Side-chain swaps in an antibody Fv against an Allobacillus glutaredoxin family protein

The target is a glutaredoxin family protein from Allobacillus, or one domain of it: MEVNILEQYDIVVYTSDNCQRSKDLLQWLDHHQLDYKEKNITADRDYLVELQDIGQFGTPTTFVGSQAILGFQPLRLKQELNLF

The starting Fv, with its heavy chain (HC) and light chain (LC) each numbered sequentially: VH: EVQLVQSGAEVKKPGASVKVSCKASGYVFLYSYAHWVRQAPGQGLEWIGGIGILRRVKKYRRKFQGRVTMTADTSTSTVYMELSSLRSEDTAVYYCTRLRHKSSLDFLDYWGQGTLVTVSS VL: DVQVTQSPSSLSASVGDRVTITCRSSQSLLNSAGDNLLSWYLHKPGKAPQLLIYGASNLQSGVPDRFSGSGSGTDFTLTISSLQPEDFATYYCLQTLKDPLTFGQGTKVEIK

Modelled complex:
Amino acid sequence: MEVNILEQYDIVVYTSDNCQRSKDLLQWLDHHQLDYKEKNITADRDYLVELQDIGQFGTPTTFVGSQAILGFQPLRLKQELNLF
Amino acid sequence: EVQLVQSGAEVKKPGASVKVSCKASGYVFLYSYAHWVRQAPGQGLEWIGGIGILRRVKKYRRKFQGRVTMTADTSTSTVYMELSSLRSEDTAVYYCTRLRHKSSLDFLDYWGQGTLVTVSS
Amino acid sequence: DVQVTQSPSSLSASVGDRVTITCRSSQSLLNSAGDNLLSWYLHKPGKAPQLLIYGASNLQSGVPDRFSGSGSGTDFTLTISSLQPEDFATYYCLQTLKDPLTFGQGTKVEIK
């Protein structure tokens, strides 16, 4: 079921359960009031397959457009999102 | 703090157009989503449409298709809604609002103060 | 289109009363993640609407905890545990699962 009525998400985050860095990333996104789609690979195996199909193998992984950010990298997130 | 500040009240004649602005501050505008909702006198809230700022993807409620245009200016962090071929039933308070995408949830979390548009002969 | 219908359309209450408003959707509002795409708003004349509850039961930051939301699927409830003077307003539910976004018709809460 599509949850974004505009049918596209500018920020997509792959997360997993029991992963502190995934939690830290989500808290960081929420603190900055950024809009994102969460794809939890523990909750839905199809998201794990998606992540692997695009060449990424760990969580959290953040996509800003076509740019992949592995792990929780606040400085790189600020750069990609032009937040300074 | 998040703020959405709208342009002032407008009085228009039937057949004219109106363009309402909404200036955003306090959040990352480029990766955000803006929606418009109106309330005619004595009526409830009615969704008009929305725009994703980065890709300029737009969705309009079917009854407004062909009469409404939503645009954005990233240099001023401002969204606009233009409604053409105005009728008296378009008299309403028009609100801009932010659609928040949080994980799998969508909701309208911050709202502008509203802009009264009056359409009368 | 998804229709959401509120009940009652209006009610009279006194400060301190427990108030319950319901919202019924013509189809389930559960998404594939198991979340309900239903939110509740407060609206006073001359002011902007204010988000109270999102995801059926999540309290928005800064909203007093006398407001609570419950329900799932098609049936949802907003509860005000002890009505305060500032709570006399019109309340709306909103579904955001399907295009177009649709509000309930509103519930006006008035002073008795």
């Amino acid at each position: 079921m599509e949850v974004n009525i505009l049918e596209q998400y500018d920020i997509v985050v792959y997360t997993s359960d029991n992963c502190q860095r995934s939690k830290d990333l989500l808290q960081w996104l929420d603190h900055h009031q950024l809009d994102y789609k969460e794809k939890n690979i523990t909750a839905d195996r199809d998201y794990l397959v998606e992540l692997q199909d695009i060449g990424q193998f760990g969580t959290p992984t953040t996509f800003v457009g076509s740019q992949a950010i592995l792990g929780f990298q606040p400085l790189r997130l600020k750069q990609e999102l032009n937040l300074f | 703090e998040v703020q959405l500040v709208q342009s002032g009240a407008e009085v228009k004649k039937p057949g004219a157009s109106v363009k309402v602005s909404c200036k955003a501050s306090g959040y990352v505008f480029l990766y955000s989503y803006a929606h418009w909702v109106r309330q005619a006198p004595g009526q409830g809230l009615e969704w008009i449409g929305g725009i994703g700022i980065l890709r300029r993807v737009k969705k309009y409620r079917r009854k407004f298709q062909g009469r409404v245009t939503m645009t954005a200016d990233t240099s001023t962090s401002t969204v606009y809604m233009e409604l053409s071929s105005l009728r008296s039933e378009d008299t309403a308070v028009y609100y801009c609002t932010r659609l928040r995408h949080k994980s799998s949830l969508d909701f309208l979390d911050y709202w502008g103060q509203g802009t009264l548009v009056t359409v009368s002969s | 289109d998804v229709q959401v219908t509120q009940s009652p359309s209006s009610l009279s209450a006194s400060v301190g009363d427990r108030v319950t408003i319901t919202c019924r959707s013509s189809q389930s509002l559960l998404n594939s993640a198991g979340d309900n795409l239903l939110s509740w708003y407060l609206h006073k004349p001359g002011k902007a609407p204010q988000l109270l509850i999102y995801g059926a039961s999540n309290l928005q930051s800064g909203v007093p905890d006398r407001f609570s939301g419950s329900g799932s699927g098609t049936d949802f409830t907003l509860t005000i545990s002890s009505l305060q003077p500032e709570d006399f307003a019109t309340y709306y539910c909103l579904q955001t699962l399907k295009d177009p976004l649709t509000f309930g018709q509103g519930t006006k809460v008035e002073i008795k």

All structures and binding effects here are computed predictions, not measurements.

HC Gly52 grazes target Leu6, while HC His101 hydrogen-bonds to target Asn4, Asp35 and Tyr36. Is a candidate with HC G52S and HC H101K predicted to bind more tightly than the starting design? No, less tightly, so the start remains the running best. No reliable bound structure emerges, and the effects of the two swaps cannot be separated.

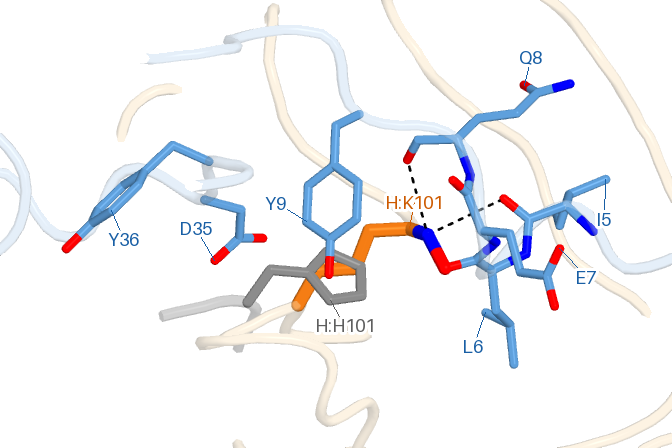
HC H101K is shown with the old side chain gray, the new one orange, and target residues including Leu6, Asp35 and Tyr36 blue. The close-ups each come from a single predicted structure, whose polar contacts are dashed; the text goes by what most predictions agree on, which may be fewer bonds.

HC Tyr31 rests on target Leu81 and hydrogen-bonds to the Glu80 backbone, and HC Arg100 forms salt bridges with target Asp30 and Asp35. Do HC Y31F and HC R100Y strengthen or weaken the predicted complex? They weaken it greatly. The candidate cannot be placed with confidence, and the missing hydroxyl, the missing positive charge or both may be responsible.

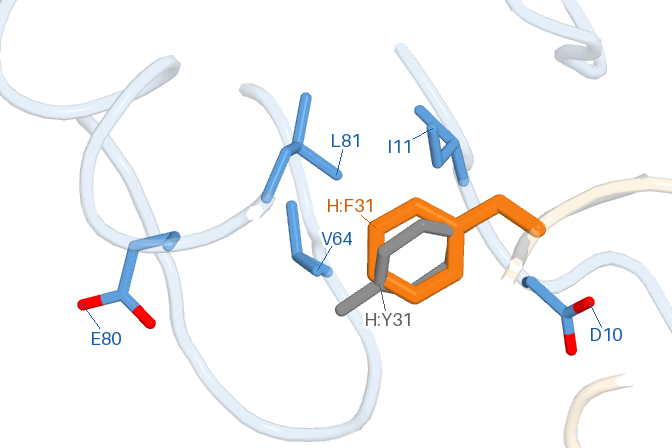
HC Y31F is overlaid on the earlier pose, near target Asp10, Glu80 and Leu81.

HC Asp106 only brushes target Asn4. Is the HC D106W candidate a stronger predicted binder than the running best? No, far weaker. Its contacts are uncertain, but a bulky indole may not fit here, or the aspartate may help shape its own loop.

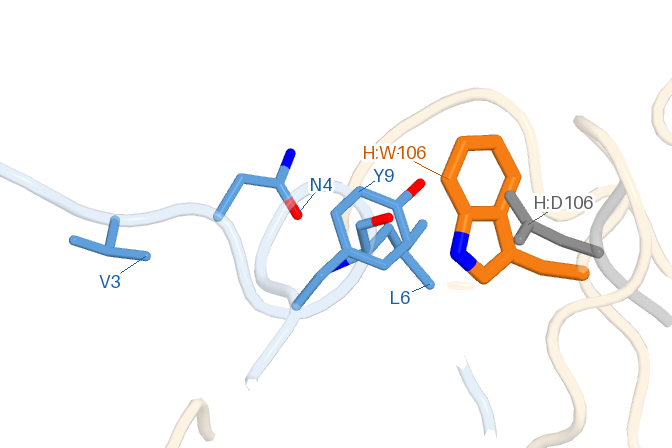
HC D106W appears beside target Val3, Asn4, Leu6 and Tyr9.

Consider HC Y33V with HC K102T. The tyrosine lies against target Leu6 and Asp35 and hydrogen-bonds to Asp10, while the lysine just reaches target Asp30 and Tyr36. Does the pair raise, lower or preserve predicted binding? It lowers it sharply, leaving no dependable pose. Valine lacks tyrosine's reach and hydroxyl, a plausible cause, though losing a positive charge near this acidic surface could also matter.

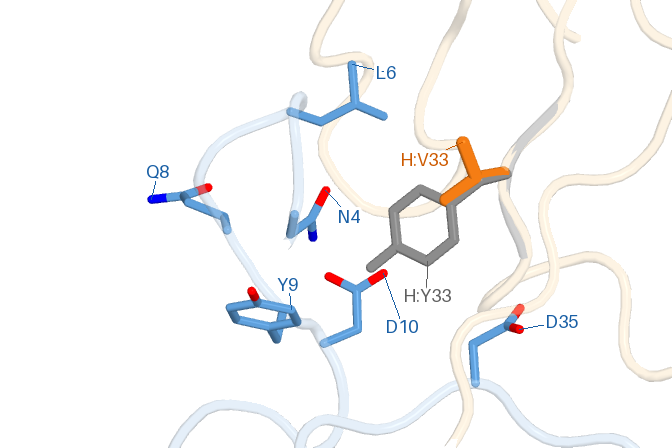
HC Y33V is overlaid on the earlier pose, near target Leu6, Asp10 and Asp35.

Besides its salt bridges, HC Arg100 leans on target Gln33 and hydrogen-bonds to the Leu34 backbone. LC Asn31 has no lasting target contact. Do HC R100S and LC N31I improve or worsen computed binding? They worsen it greatly. The binding position is unresolved. Serine, short and neutral, could not replace the salt bridges, although the LC swap may share the blame.

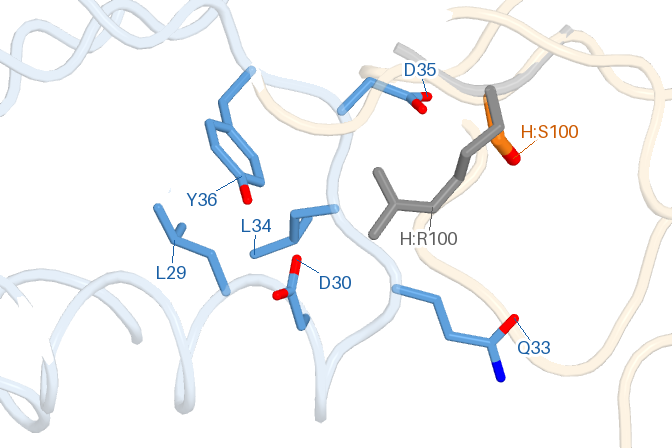
HC R100S is overlaid on the earlier pose, near target Asp30, Gln33, Leu34 and Asp35.

If the binder carried HC R100W alone, giving up the same arginine's hold on target Asp30 and Asp35, would its predicted binding get stronger? No, it would weaken instead. There is no trustworthy structure to inspect, but this isolated swap suggests that bulk is no substitute for arginine's charged, hydrogen-bonding tip.

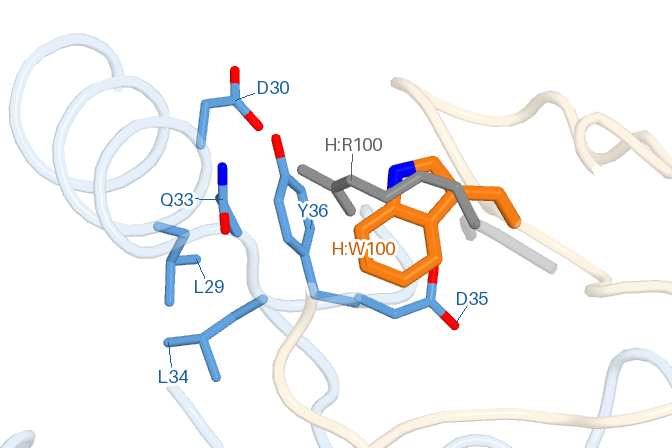
HC R100W appears with target Asp30, Gln33, Leu34 and Asp35.

HC Gly50 makes only glancing contact with target Leu6. Is the HC G50E candidate expected to bind more tightly than the running best? No, less tightly. Its placement is uncertain. Glutamate may crowd a spot that had no side chain, or its charge may be unwelcome near an acidic target.

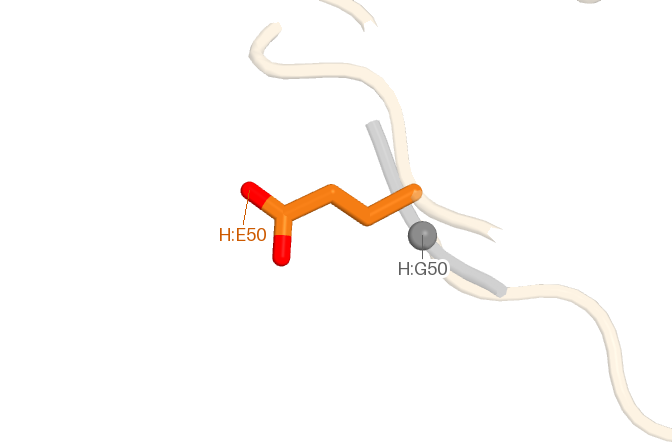
HC G50E is shown with no target residue close enough to draw.

LC Asp99 lightly touches target Ile5. Does LC D99E strengthen or weaken the modelled complex? It strengthens it greatly, and this candidate becomes the running best. LC Glu99 lies along target Asn4, Ile5 and Leu6 and hydrogen-bonds to the backbone of Ile5 and Leu6. The pose shifts, bringing HC Tyr31 against target Asp10 and HC Val57 against target Val3 and Ile5. Since the charge is unchanged, the likely explanation is reach: an extra methylene lets the carboxylate meet the backbone amides.

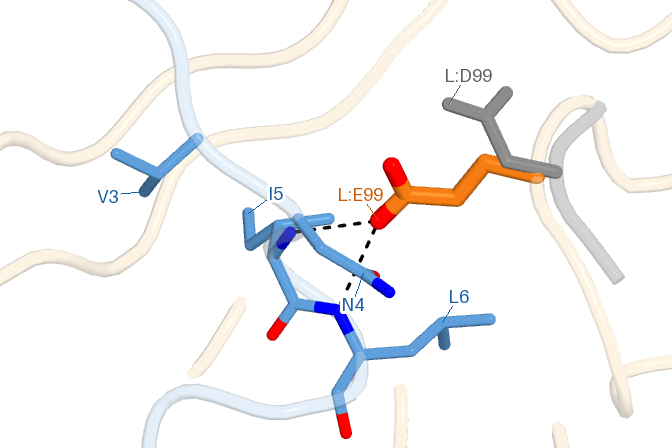
LC D99E appears beside target Val3, Asn4, Ile5 and Leu6.

In this running best, HC Gly26 skims target Gln33, and HC Arg100 still bonds to target Asp30, Asp35 and the Leu34 backbone. Is a candidate adding HC G26A and HC R100N a stronger predicted binder? No, far weaker. No convincing complex emerges. Asparagine probably lacks the length and charge to serve the aspartates, though losing the glycine could also strain its loop.

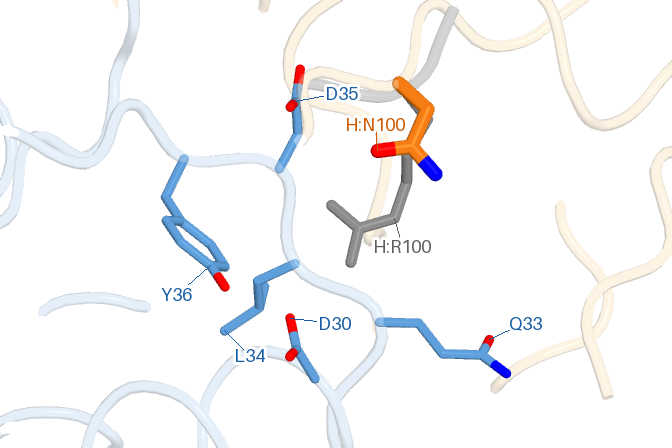
HC R100N is shown with target Asp30, Leu34 and Asp35.

Consider HC Y31E with HC R100K. The tyrosine touches target Asp10 and Leu81 and bonds to the Glu80 backbone, while the arginine pairs with target Asp30 and Asp35. Do the swaps raise, lower or preserve predicted binding? They lower it greatly. The binder sits differently, and neither new residue keeps a steady target contact. Glutamate may be repelled by the nearby acids, and lysine may miss arginine's hydrogen-bonding geometry despite keeping its charge.

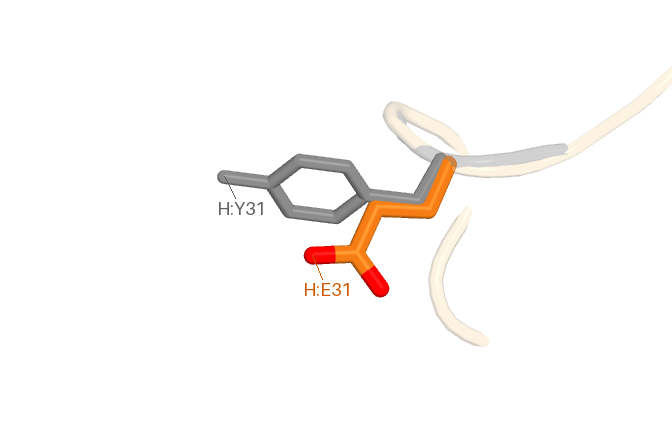
HC Y31E is shown with the old binder overlaid on the new pose and no target residue near enough to draw.

HC Arg55 forms a salt bridge with target Asp10 and bonds to the Tyr9 backbone, while LC Glu99 holds the backbone of target Ile5 and Leu6. Do HC R55N and LC E99F improve or worsen predicted binding? They worsen it severely. The candidate has no reliable pose. Asparagine cannot form a salt bridge and a phenyl ring cannot replace the carboxylate's hydrogen bonds, so either swap could explain the loss.

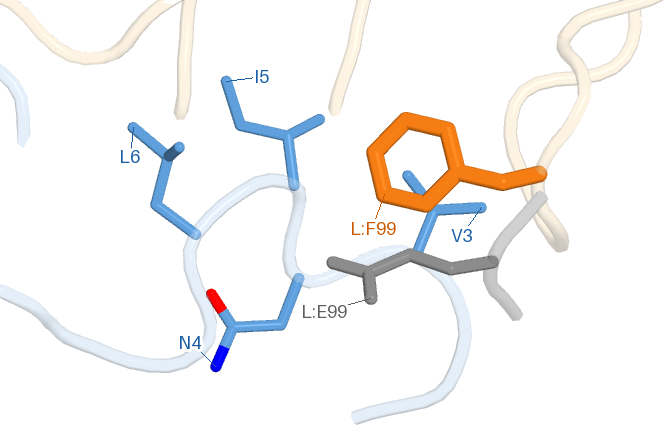
LC E99F appears with target Val3, Asn4, Ile5 and Leu6.

LC Ser32 scarcely meets target Tyr47, and LC Leu101 sits against target Leu6. If the binder carried LC S32G and LC L101N, would its computed binding get stronger? No, it would become much weaker. The new contacts are unresolved. Polar asparagine is probably a poor partner for the target's leucine, and the glycine might also loosen its loop.

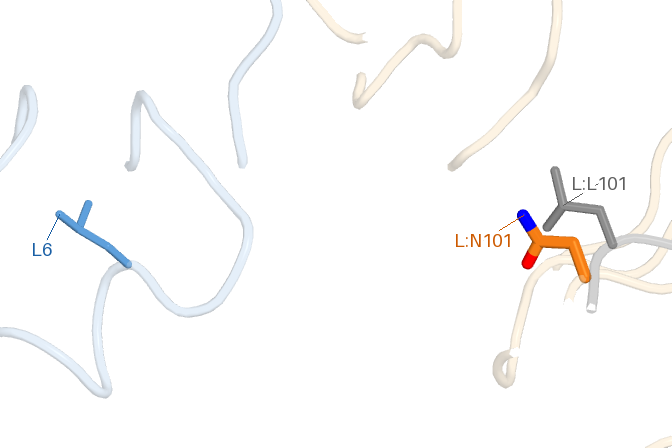
LC L101N is shown next to target Leu6.

HC Lys58 has only faint contact with target Glu2 and Val3. Is the HC K58T candidate predicted to bind more tightly than the running best? No, about as tightly, and the swap is not kept. The threonine makes no persistent contact, and HC Val57 loses its packing against target Gln8. The lysine appears too peripheral for its charge to matter much.

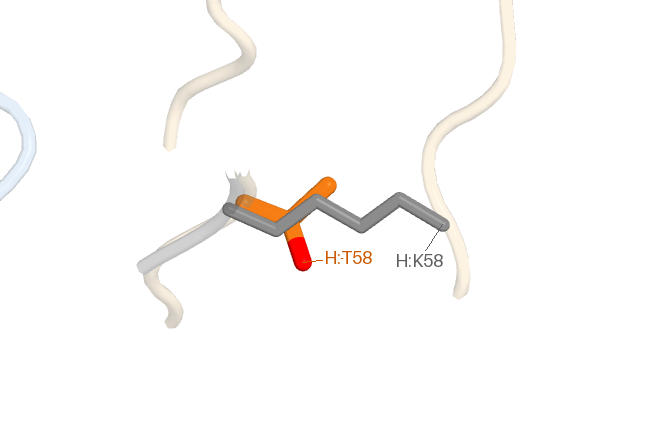
HC K58T is shown with no target residue within drawing range.

HC Ile51 grazes target Ile5, and HC Leu54 rests against target Asp10. Do HC I51Y and HC L54I strengthen or weaken the predicted complex? They weaken it. HC Tyr51 still only brushes Ile5, and HC Ile54 now hardly reaches Asp10. Isoleucine's branching nearer the backbone may cost that packing, though the larger tyrosine could also disturb the loop.

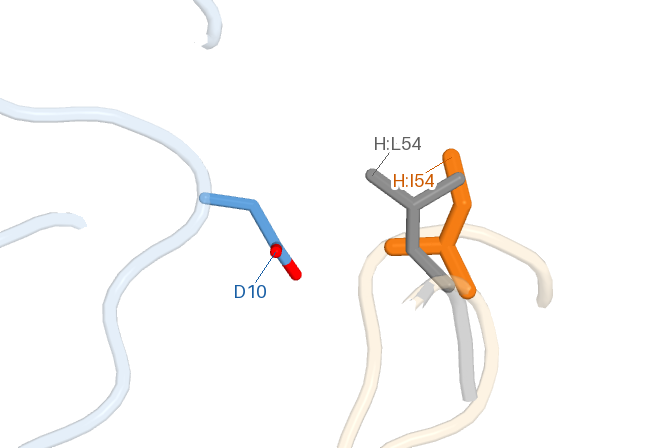
HC L54I appears beside target Asp10.

HC Val28 nestles against target Leu34 and Leu83. HC Ser103 pairs its backbone with those of target Tyr36 and Glu38, and also touches and hydrogen-bonds to the Glu38 side chain. Is a candidate with HC V28P and HC S103G a stronger predicted binder than the running best? Yes, stronger, and both swaps join LC D99E in the running best.

HC Pro28 keeps the leucine contacts and adds target Gln33, which HC Tyr27 now meets too, while HC Tyr31 leaves target Asp10. HC Gly103 retains only the backbone pairing, so the serine hydroxyl seems dispensable. Proline may steady its loop against the hydrophobic patch, but neither swap can be credited alone.

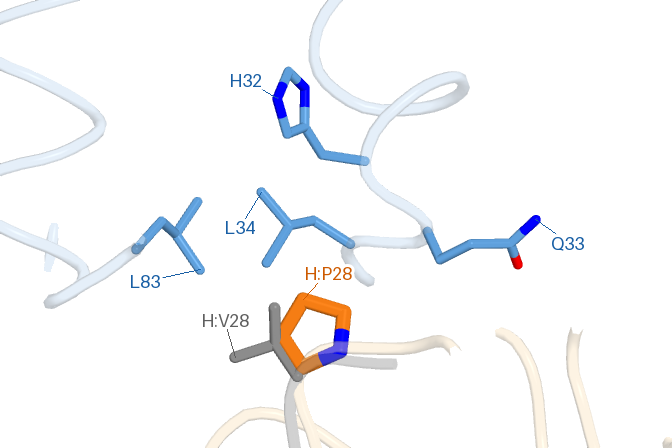
HC V28P is shown with target His32, Gln33, Leu34 and Leu83.

Consider HC H101K with LC L97Y. The histidine now lies against target Leu6, Tyr9 and Asp35 and bonds through its backbone to Asp35 and Tyr36, while the leucine just skims target Leu6. Does the pair raise, lower or preserve predicted binding? It raises it, and both swaps enter the running best.

HC Lys101 keeps those backbone bonds and the packing against Tyr9 and Asp35, and adds hydrogen bonds to the backbone of target Ile5, Leu6 and Gln8. LC Tyr97 still only skims Leu6. Nearby, HC Lys102 gains a salt bridge to target Asp30, and HC Asp106 meets target Leu6 as HC Leu99 leaves it. The new lysine's flexible, charged tip plausibly suits a cluster of backbone carbonyls, though the swap is never tested alone. Its earlier poor showing may therefore reflect HC G52S or the absence of the other swaps now present.

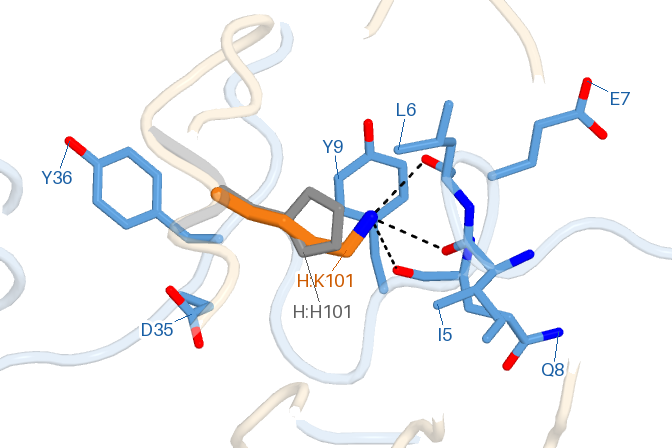
HC H101K appears among target Ile5, Leu6, Gln8, Tyr9, Asp35 and Tyr36.

HC Tyr27 leans on target Gln33, and HC Tyr31 on target Leu81. Do HC Y27L and HC Y31R improve or worsen modelled binding? They worsen it. Both new residues keep those partners, and HC Arg98 gains a salt bridge to target Asp35 and a bond to the Gln33 backbone. However, HC Pro28 loses target Leu83, and HC Tyr33 loses its bond to the target Asp10 backbone. One or both aromatic rings may help seat the whole loop.

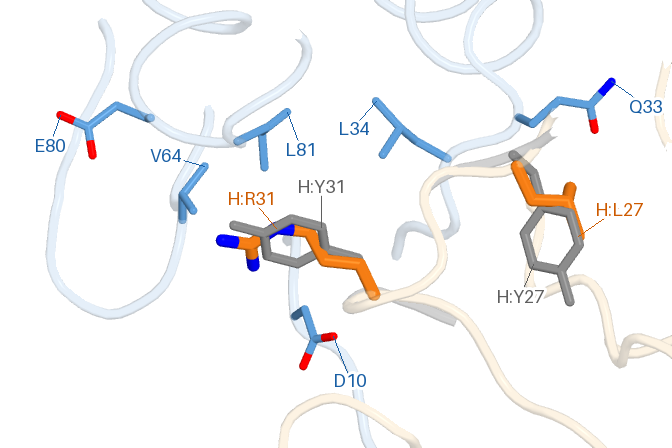
HC Y31R and HC Y27L are shown with target Asp10, Gln33, Glu80 and Leu81.

The best design overall carries HC V28P, HC H101K, HC S103G, LC L97Y and LC D99E. It is predicted to bind far better than the start, with a confidently modelled interface. Its sequence is: VH: EVQLVQSGAEVKKPGASVKVSCKASGYPFLYSYAHWVRQAPGQGLEWIGGIGILRRVKKYRRKFQGRVTMTADTSTSTVYMELSSLRSEDTAVYYCTRLRKKGSLDFLDYWGQGTLVTVSS VL: DVQVTQSPSSLSASVGDRVTITCRSSQSLLNSAGDNLLSWYLHKPGKAPQLLIYGASNLQSGVPDRFSGSGSGTDFTLTISSLQPEDFATYYCLQTYKEPLTFGQGTKVEIK

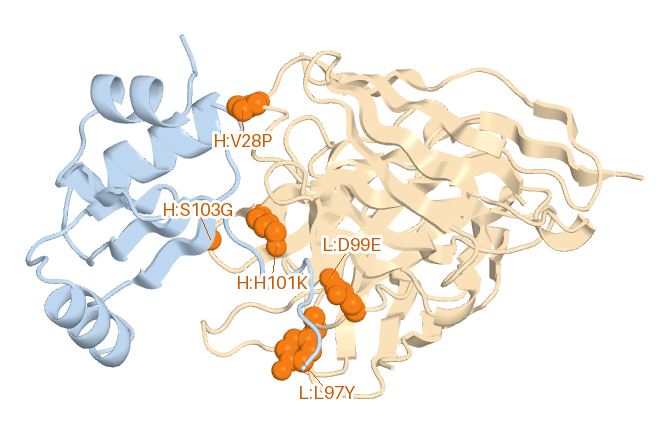
The whole final complex has the target in pale blue, the binder in pale orange, and the side chains that differ from the start as orange spheres.

What does this target want from a binder? The predictions favor positive side chains facing its acids: HC Arg100 at target Asp30 and Asp35, HC Lys102 at Asp30, HC Arg55 at Asp10 and HC Lys59 at Glu2. They also favor hydrogen bonds to its exposed backbone. The clearest case is glutamate at LC 99, long enough to reach target Ile5 and Leu6. Lysine at HC 101 engages the same loop, while the backbone at HC 101 and HC 103 pairs with the target strand carrying Tyr36 and Glu38.

Around these polar contacts, the predictions favor a compact nonpolar residue at HC 28 for target Leu34 and Leu83, leucine at LC 101 for target Leu6, and tyrosines at HC 27, 31 and 33, although that evidence comes from paired swaps. They disfavor replacing HC Arg100, since every candidate lacking it fares worse, and they disfavor tryptophan at HC 106 or glutamate at HC 50, where light contact with the target does not seem to mean room for just any larger side chain.